User: How can a small binder grip a surface where exposed aromatic and aliphatic side chains lie among charged groups and open backbone? It has to cover the greasy parts while giving the polar ones suitable partners. The target here is a bacterial Clan AA aspartic protease.

Target sequence: MGRIIAQTKITNLSDESKSIRCGLFVDTGAGALILPAAWKEQLGDFLYSEPVELQLANGDVVRGQTCWPAKIEIDGFRPVSNEVIFMGGEDEDDLQEPLLGYVILEQAQAAVDMLGHRLVPVKYIDMK

Starting minibinder, 73 residues: GIELGKEGLYRLSPDNYTVVQQLARRAAEVQVNPEDREARRVEHDGRRYIEFALRVKASVPPEVLDLLRELLQ

In silico complex, binder last:
Amino acid sequence: MGRIIAQTKITNLSDESKSIRCGLFVDTGAGALILPAAWKEQLGDFLYSEPVELQLANGDVVRGQTCWPAKIEIDGFRPVSNEVIFMGGEDEDDLQEPLLGYVILEQAQAAVDMLGHRLVPVKYIDMK
Amino acid sequence: GIELGKEGLYRLSPDNYTVVQQLARRAAEVQVNPEDREARRVEHDGRRYIEFALRVKASVPPEVLDLLRELLQ
Repeated sequence: MGRIIAQTKITNLSDESKSIRCGLFVDTGAGALILPAAWKEQLGDFLYSEPVELQLANGDVVRGQTCWPAKIEIDGFRPVSNEVIFMGGEDEDDLQEPLLGYVILEQAQAAVDMLGHRLVPVKYIDMK
Repeated sequence: GIELGKEGLYRLSPDNYTVVQQLARRAAEVQVNPEDREARRVEHDGRRYIEFALRVKASVPPEVLDLLRELLQ
């Protein structure tokens, strides 16, 4: 079965002229929106940026940069704002896949339809 | 607009209100609902807004103020 890809626009709210439109791999095992470090230049400088460490499923620890605020617009879902994490090296041989994690999915009220291989709306999420 | 040093009432979408709350956690110059004031949900033309109190100190960094002004448009 193929992976679910969500077409998404990501905008640096600190410089709204800077945006990326891309396909993100839906990964409910990831918490965050994770992008390749090489893409950071296209989004420019964020108002807040700080180092972060993430533990991979295999137990390895990788380092990245979390940046805020980003506007995240998944096609067909309401816009949300959150952090973007840039991971991986700057070299072309050190590629990070662009991942759409469960925190962003919950904010956008998006659920995974495993049988249809797509995102679908969740109309009854409790928004407390 | 925002008048620095003075409390005002503003309305934002829930998503933009969340950005302002997160900004207030990062910038002490931005005060959301000071003195334990309560935000309230309001509806206008079928759209939901959060009405809240905001006070922004004159010492606020310019880039923070710029973001606030864009969100409040």

Advisor: The starting design uses two helices. On helix 1, Val19, Gln22, Leu23 and Arg26 gather around the target's Trp68, with Leu23 and Arg26 also reaching its Tyr48. On helix 2, Glu63 and Leu67 rest against the target's Leu47. All structures and outcomes here are computational predictions, and none is an experimental measurement. Each step makes one or more swaps in the parent, the best design so far, and is judged against it.

User: What does D15L do, on helix 1?

Advisor: The modelled interface is essentially unchanged. The binder's Asp15 only grazes the target's Pro79, so there is little contact to lose. The leucine variant cannot be placed reliably, which leaves its contacts unknown. The starting design remains the parent.

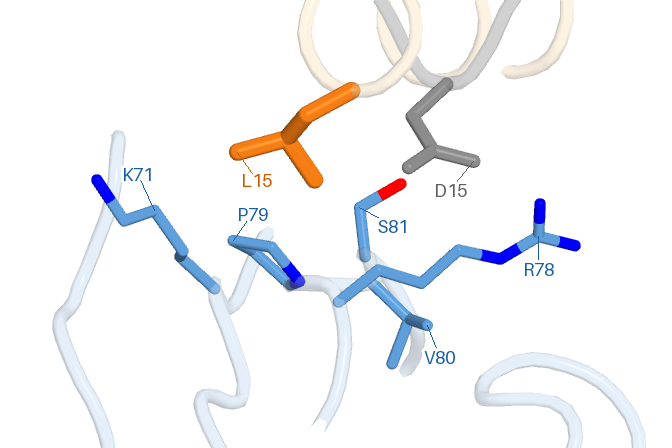
D15L near target Lys71, Arg78, Pro79, Val80 and Ser81, with the old side chain gray, the new one orange and target residues blue. Here and below, any dashes link polar atoms that lie close in one sampled model; the discussion ignores those that don't recur across predictions.

User: And R26W, further along that helix?

Advisor: The modelled interface deteriorates. The binder's Arg26 lies against the target's Tyr48 and Trp68 and forms a salt bridge with its Glu83. Tryptophan cannot supply that charge, a plausible cause of the loss, though its own position is uncertain. Arginine stays.

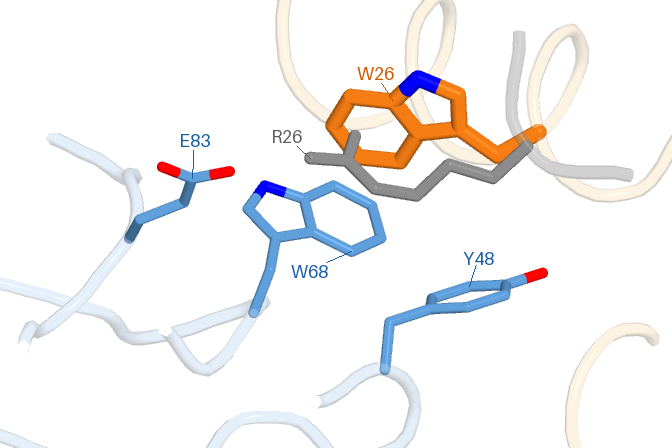
R26W laid onto the parent's pose, with target Tyr48, Trp68 and Glu83.

User: What about R26D?

Advisor: This also makes the modelled interface deteriorate, and it is dropped. No dependable pose emerges, but aspartate is probably too short to cover the target's two rings as arginine does, and it would bring a negative charge toward Glu83.

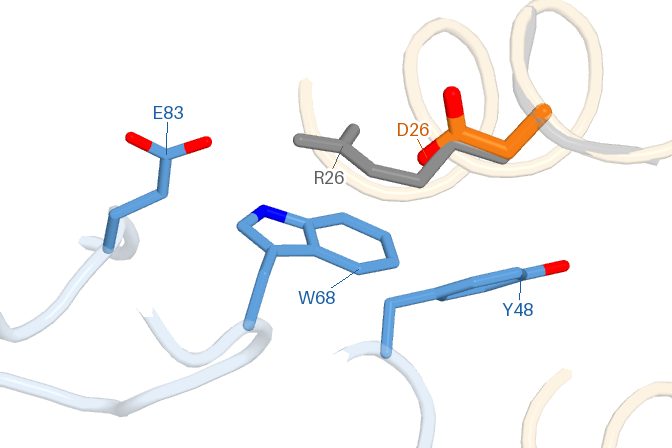
R26D laid onto the parent's pose, beside target Tyr48, Trp68 and Glu83.

User: How does E70R fare, on helix 2?

Advisor: The modelled interface improves greatly. The binder's Glu70 sits close to the target's Glu16, acid facing acid. Arg70 forms a salt bridge with that glutamate and donates a hydrogen bond to the backbone of target Leu13, while the binder's Leu67 gains contact with Trp68. Turning repulsion into attraction likely explains much of the gain. E70R is carried forward.

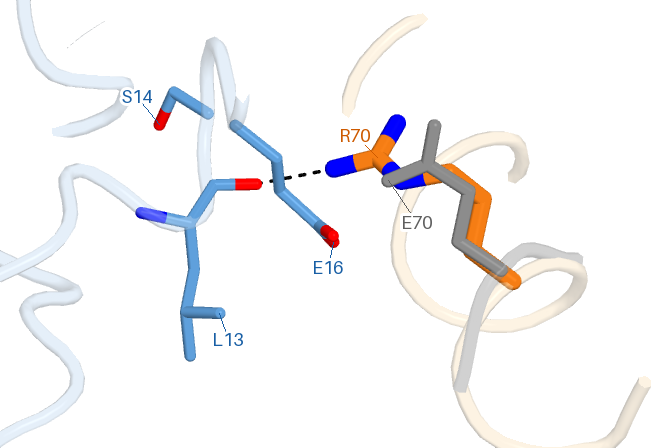
E70R with target Leu13, Ser14 and Glu16.

User: What happens with L23W/R26Y, both on helix 1?

Advisor: The modelled interface deteriorates sharply. In this parent, the binder's Leu23 touches the target's Trp68, and Arg26 links Tyr48, Trp68 and Glu83. Two bulky rings may crowd the patch while forfeiting the salt bridge, but the variant's placement is unresolved and the blame cannot be divided. Neither swap is kept.

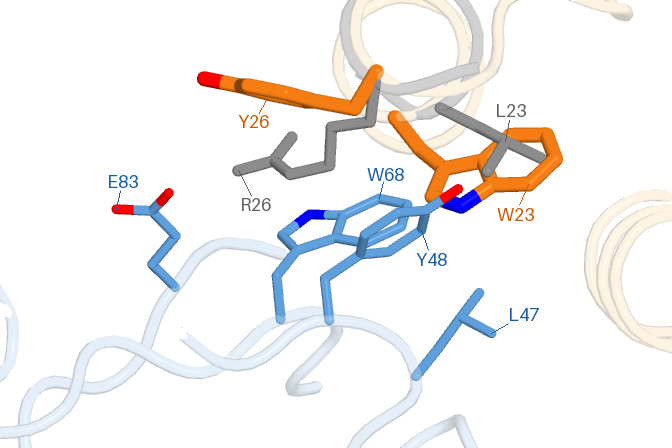
L23W/R26Y laid onto the parent's pose, with target Leu47, Tyr48, Trp68 and Glu83.

User: And L23N by itself?

Advisor: There is a large deterioration in the modelled interface, so leucine stays. Asparagine is similar in size, but would offer the target's Trp68 a polar amide in place of hydrocarbon. Burying an amide without hydrogen-bond partners is costly, a likely explanation although there is no trustworthy pose to confirm it.

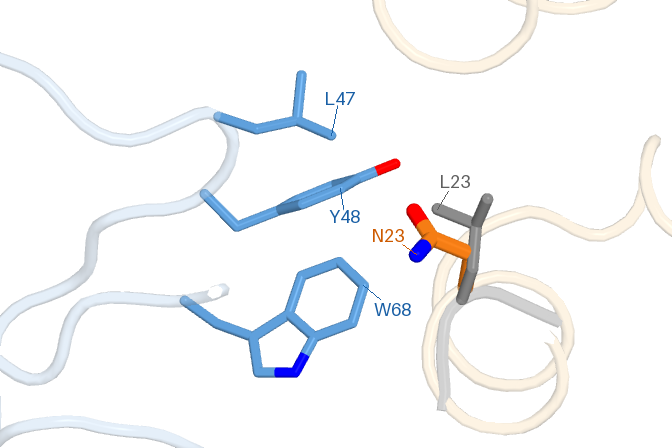
L23N laid onto the parent's pose, with target Leu47, Tyr48 and Trp68.

User: What does E63F/L67K do on helix 2?

Advisor: The modelled interface deteriorates severely, and the parent stands. The binder's Glu63 leans on the target's Leu47, and Leu67 on its Trp68. Where the replacements sit is unclear. Lysine may put a charge into nonpolar surroundings, but this step cannot separate its effect from the phenylalanine's.

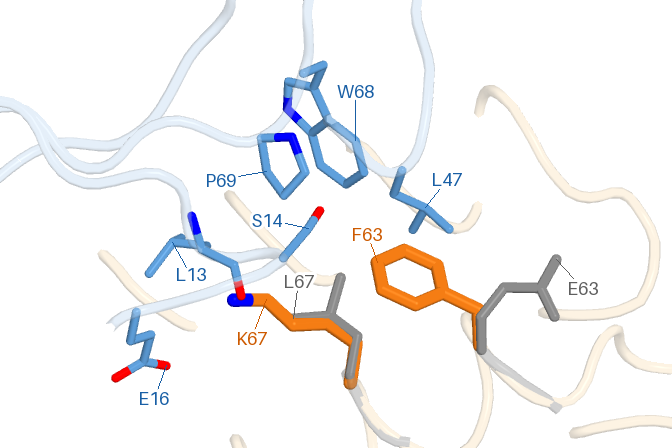
E63F/L67K laid onto the parent's pose, with target Leu13, Ser14, Glu16, Leu47, Trp68 and Pro69.

User: How about Q22N on helix 1?

Advisor: The modelled interface deteriorates greatly. The binder's Gln22 both lies against the target's Trp68 and hydrogen-bonds to it. Asn22 instead meets target Val80 and Ser81, bonding to the latter's backbone. The binder shifts, and its Leu67 loses Trp68. The amide is the same but its stalk is one carbon shorter, so reach appears to matter. Glutamine is retained.

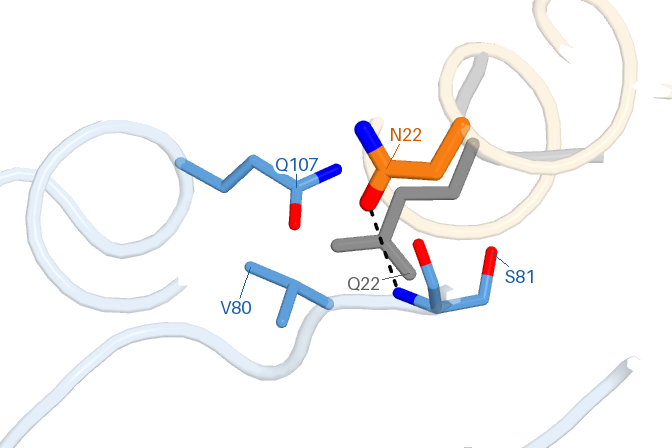
Q22N with the old binder laid onto the new pose, showing target Val80, Ser81 and Gln107.

User: What comes of R41E/L67F, on strand 3 and helix 2?

Advisor: The modelled interface improves. Where the binder's Leu67 touched the target's Trp68, Phe67 spreads across Leu13, Leu47 and Pro69, a nonpolar cluster suited to a broad ring. The binder's Leu23 also regains target Tyr48, and Arg26 settles against Glu83. Binder position 41 has no consistent target contact before or after, so the visible changes centre on Phe67, although neither swap is tested alone. Both enter the parent.

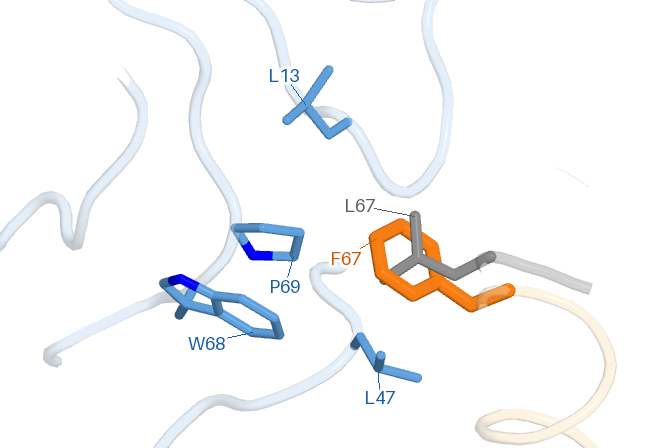
L67F with target Leu13, Leu47, Trp68 and Pro69.

User: And R26M/V64F, one on each helix?

Advisor: The modelled interface deteriorates markedly. The binder's Met26 still covers the target's Tyr48 and Trp68 but gives up the Glu83 salt bridge. Val64 only skims target Leu47 and Tyr48, whereas Phe64 presses on Leu47. Elsewhere, the binder's Asp15 gains Val80 and Ser81, but Gln22 loses a hydrogen bond to the Ser81 backbone and Leu23 loses Tyr48. Lost charge and added bulk could both contribute, and both swaps are discarded.

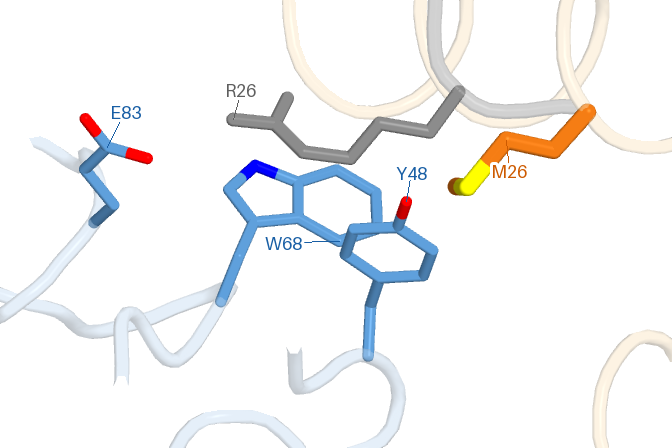
R26M with target Tyr48, Trp68 and Glu83.

User: What about D15Y/F67I?

Advisor: A steep deterioration of the modelled interface follows, and the parent is unchanged. The binder's Asp15 has only a faint contact with target Pro79, while Phe67 spans Leu13, Leu47 and Pro69. The smaller, branched isoleucine may fail to cover that cluster. With no reliable pose and two swaps together, tyrosine's part is unknown.

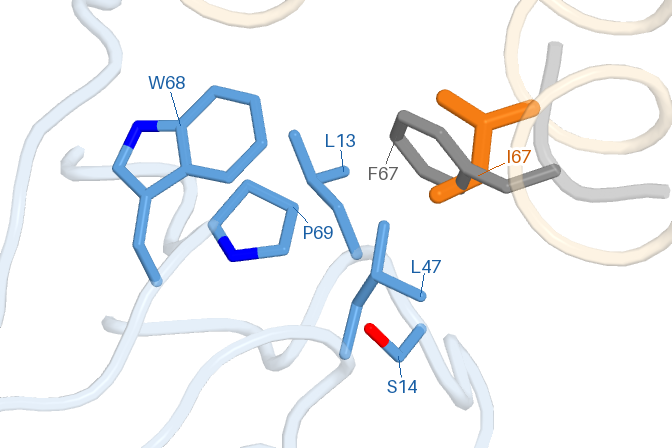
F67I with target Leu13, Ser14, Leu47, Trp68 and Pro69.

User: How does V64M do on helix 2?

Advisor: The modelled interface deteriorates heavily. The binder's Val64 just brushes the target's Leu47 and Tyr48, and Met64 makes no lasting contact. The contacts do not explain so large a loss. Valine stays.

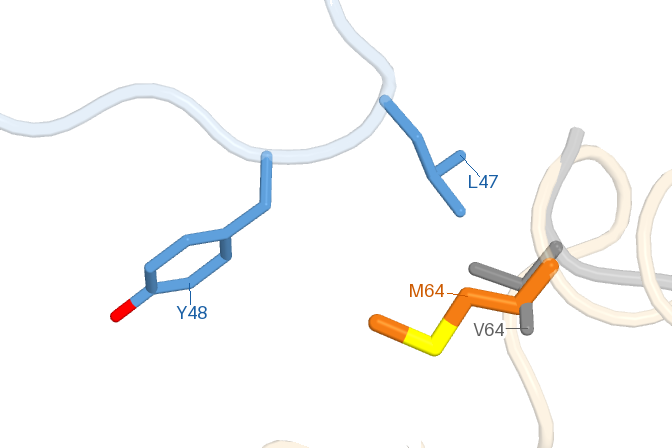
V64M with target Leu47 and Tyr48.

User: And F67L/R70Y, on the same helix?

Advisor: Here the modelled interface deteriorates greatly. The binder's Leu67 keeps target Leu13 but lets go of Leu47 and Pro69. Arg70, only lightly touching target Leu13 and Ser14 in this parent, becomes an uncharged tyrosine lying against Glu16. The binder's Asp15 gains contact with Val80 and hydrogen bonds to Ser81, but Gln22 loses its bond to the Ser81 backbone and Arg26 sits less snugly on Glu83. Poorer coverage of the nonpolar cluster is one possible cause. Neither swap is adopted.

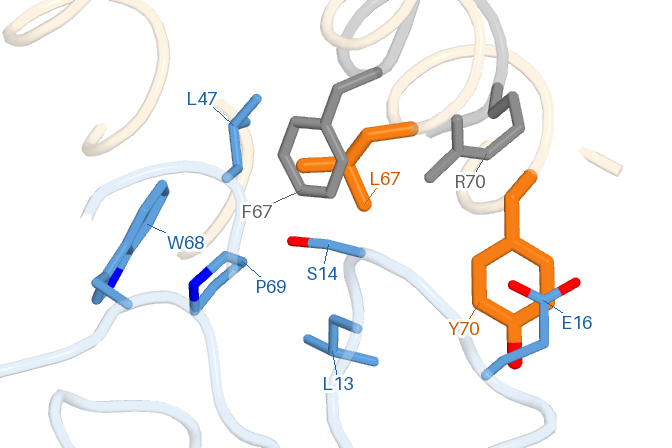
F67L/R70Y with target Leu13, Ser14, Glu16, Leu47, Trp68 and Pro69.

User: What does V30L/F67L give, with position 30 on strand 2?

Advisor: It gives a strong deterioration of the modelled interface. The binder's Leu30 reaches the target's Tyr48 and Trp68, where Val30 had no regular contact, while Leu67 again holds only Leu13. The binder moves: Asp15 meets target Pro79, Val19 leaves Trp68 for Lys71 and Pro79, and Gln22 loses both its contact and its hydrogen bond with Trp68. The new contacts seem a poor trade for the old, and the parent is kept.

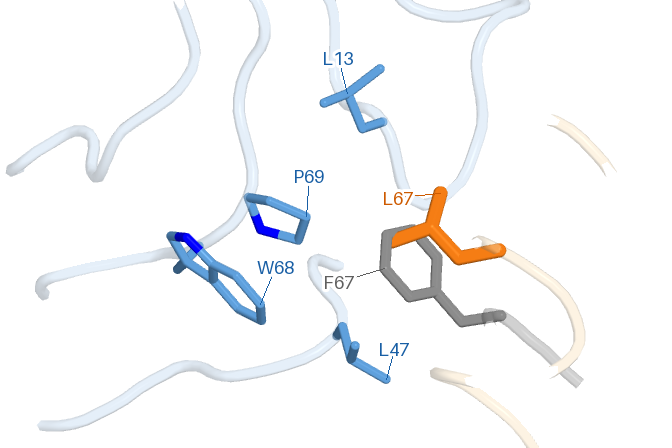
F67L with target Leu13, Leu47, Trp68 and Pro69.

User: What about V64Y?

Advisor: The modelled interface deteriorates sharply. The binder's Tyr64 lies more fully on the target's Leu47 than valine does, but Leu23 loses target Tyr48. Every larger residue tried at position 64 accompanies a large loss, suggesting little spare room there. Valine remains.

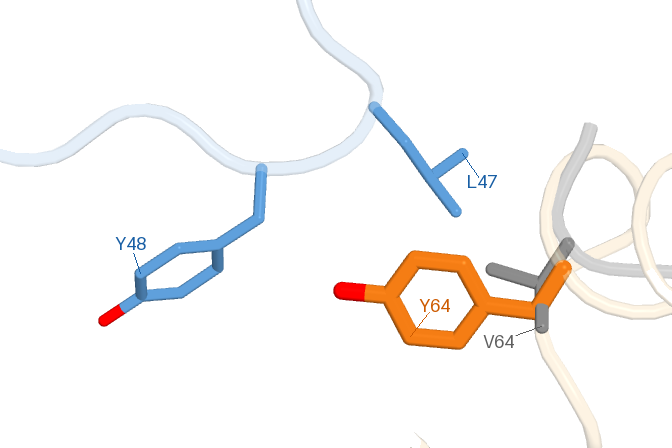
V64Y with target Leu47 and Tyr48.

User: And E63F alone?

Advisor: The modelled interface deteriorates. The binder's Phe63 touches the target's Leu47 just as Glu63 does, so the ring finds no new partner, and Arg26 loses its close fit against target Glu83. Extra hydrophobic surface apparently buys nothing here, and glutamate is kept.

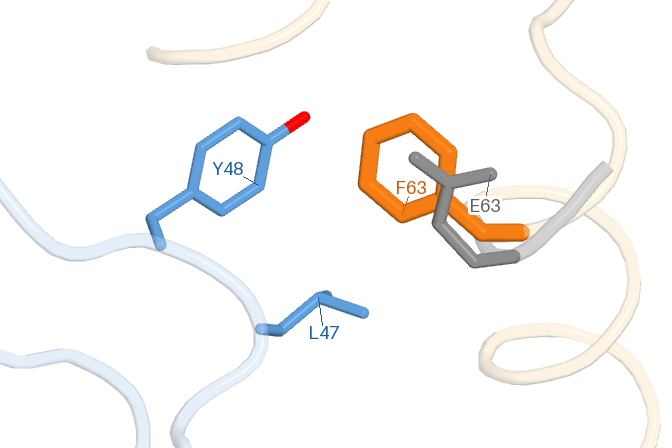
E63F with target Leu47 and Tyr48.

User: How does L23W fare on its own?

Advisor: The deterioration in the modelled interface is large. The binder's Leu23 fits against the target's Tyr48 and Trp68, and the tryptophan variant has no well-defined placement. Together with the asparagine result, this suggests a need for a nonpolar side chain of moderate size. Leucine stays.

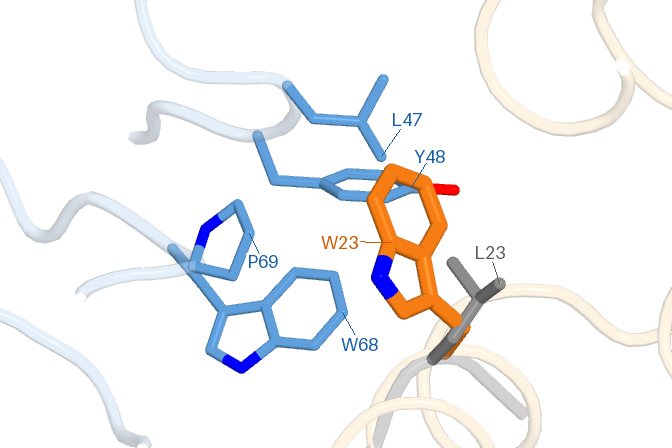
L23W laid onto the parent's pose, with target Leu47, Tyr48, Trp68 and Pro69.

User: What does D15F do?

Advisor: The modelled interface improves greatly. The binder's Asp15 hardly reaches the target's Pro79, but Phe15 nestles among Leu13, Lys71, Pro79, Val80 and Ser81. The binder's Gln22 adds contact and a hydrogen bond with Ser81, and Arg70 bonds to the backbone of target Ser14. A flat ring probably covers nonpolar surface that aspartate leaves exposed. Leucine brought no gain in an earlier parent, so shape may matter as well as hydrophobicity, and tyrosine was tried only alongside F67I. D15F is kept.

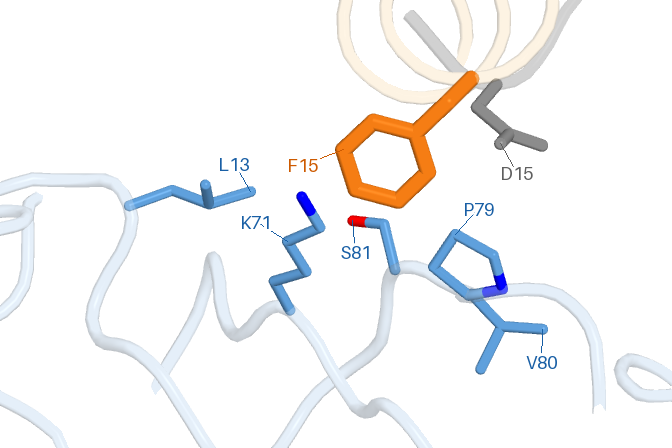
D15F with target Leu13, Lys71, Pro79, Val80 and Ser81.

User: Which design is best overall?

Advisor: The one carrying D15F/R41E/L67F/E70R. Its modelled interface is confidently predicted and much improved over the start.

Final sequence: GIELGKEGLYRLSPFNYTVVQQLARRAAEVQVNPEDREAREVEHDGRRYIEFALRVKASVPPEVLDFLRRLLQ

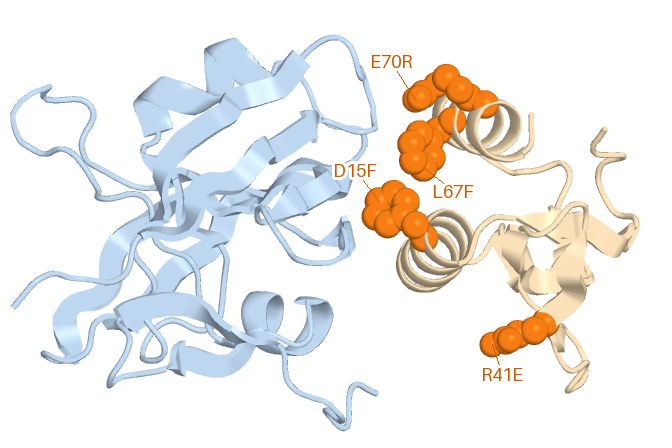
The whole final complex, with the target pale blue, the binder pale orange and side chains that differ from the start as orange spheres.

User: So what does this target want from a binder?

Advisor: The predictions favor a closely fitted centre around the target's Trp68 and Tyr48. On the binder, that means Val19 against Trp68, a medium-sized nonpolar Leu23, a Gln22 long enough to hydrogen-bond with Trp68 and Ser81, and an Arg26 that covers both rings while pairing with Glu83. Around that centre, they favor phenylalanine at binder position 15, by the target's Pro79, and at 67, over its Leu13, Leu47 and Pro69, with arginine at 70 to meet Glu16 and the nearby loop backbone.

They disfavor an acid at binder position 70, losing the positive charge at 26, shortening 22, and making 23 polar or bulky. Enlarging Val64 or putting phenylalanine at 63 also fares poorly, as does every paired swap that shrinks Phe67. Added bulk is predicted to pay when it covers open surface and leaves the central contacts intact.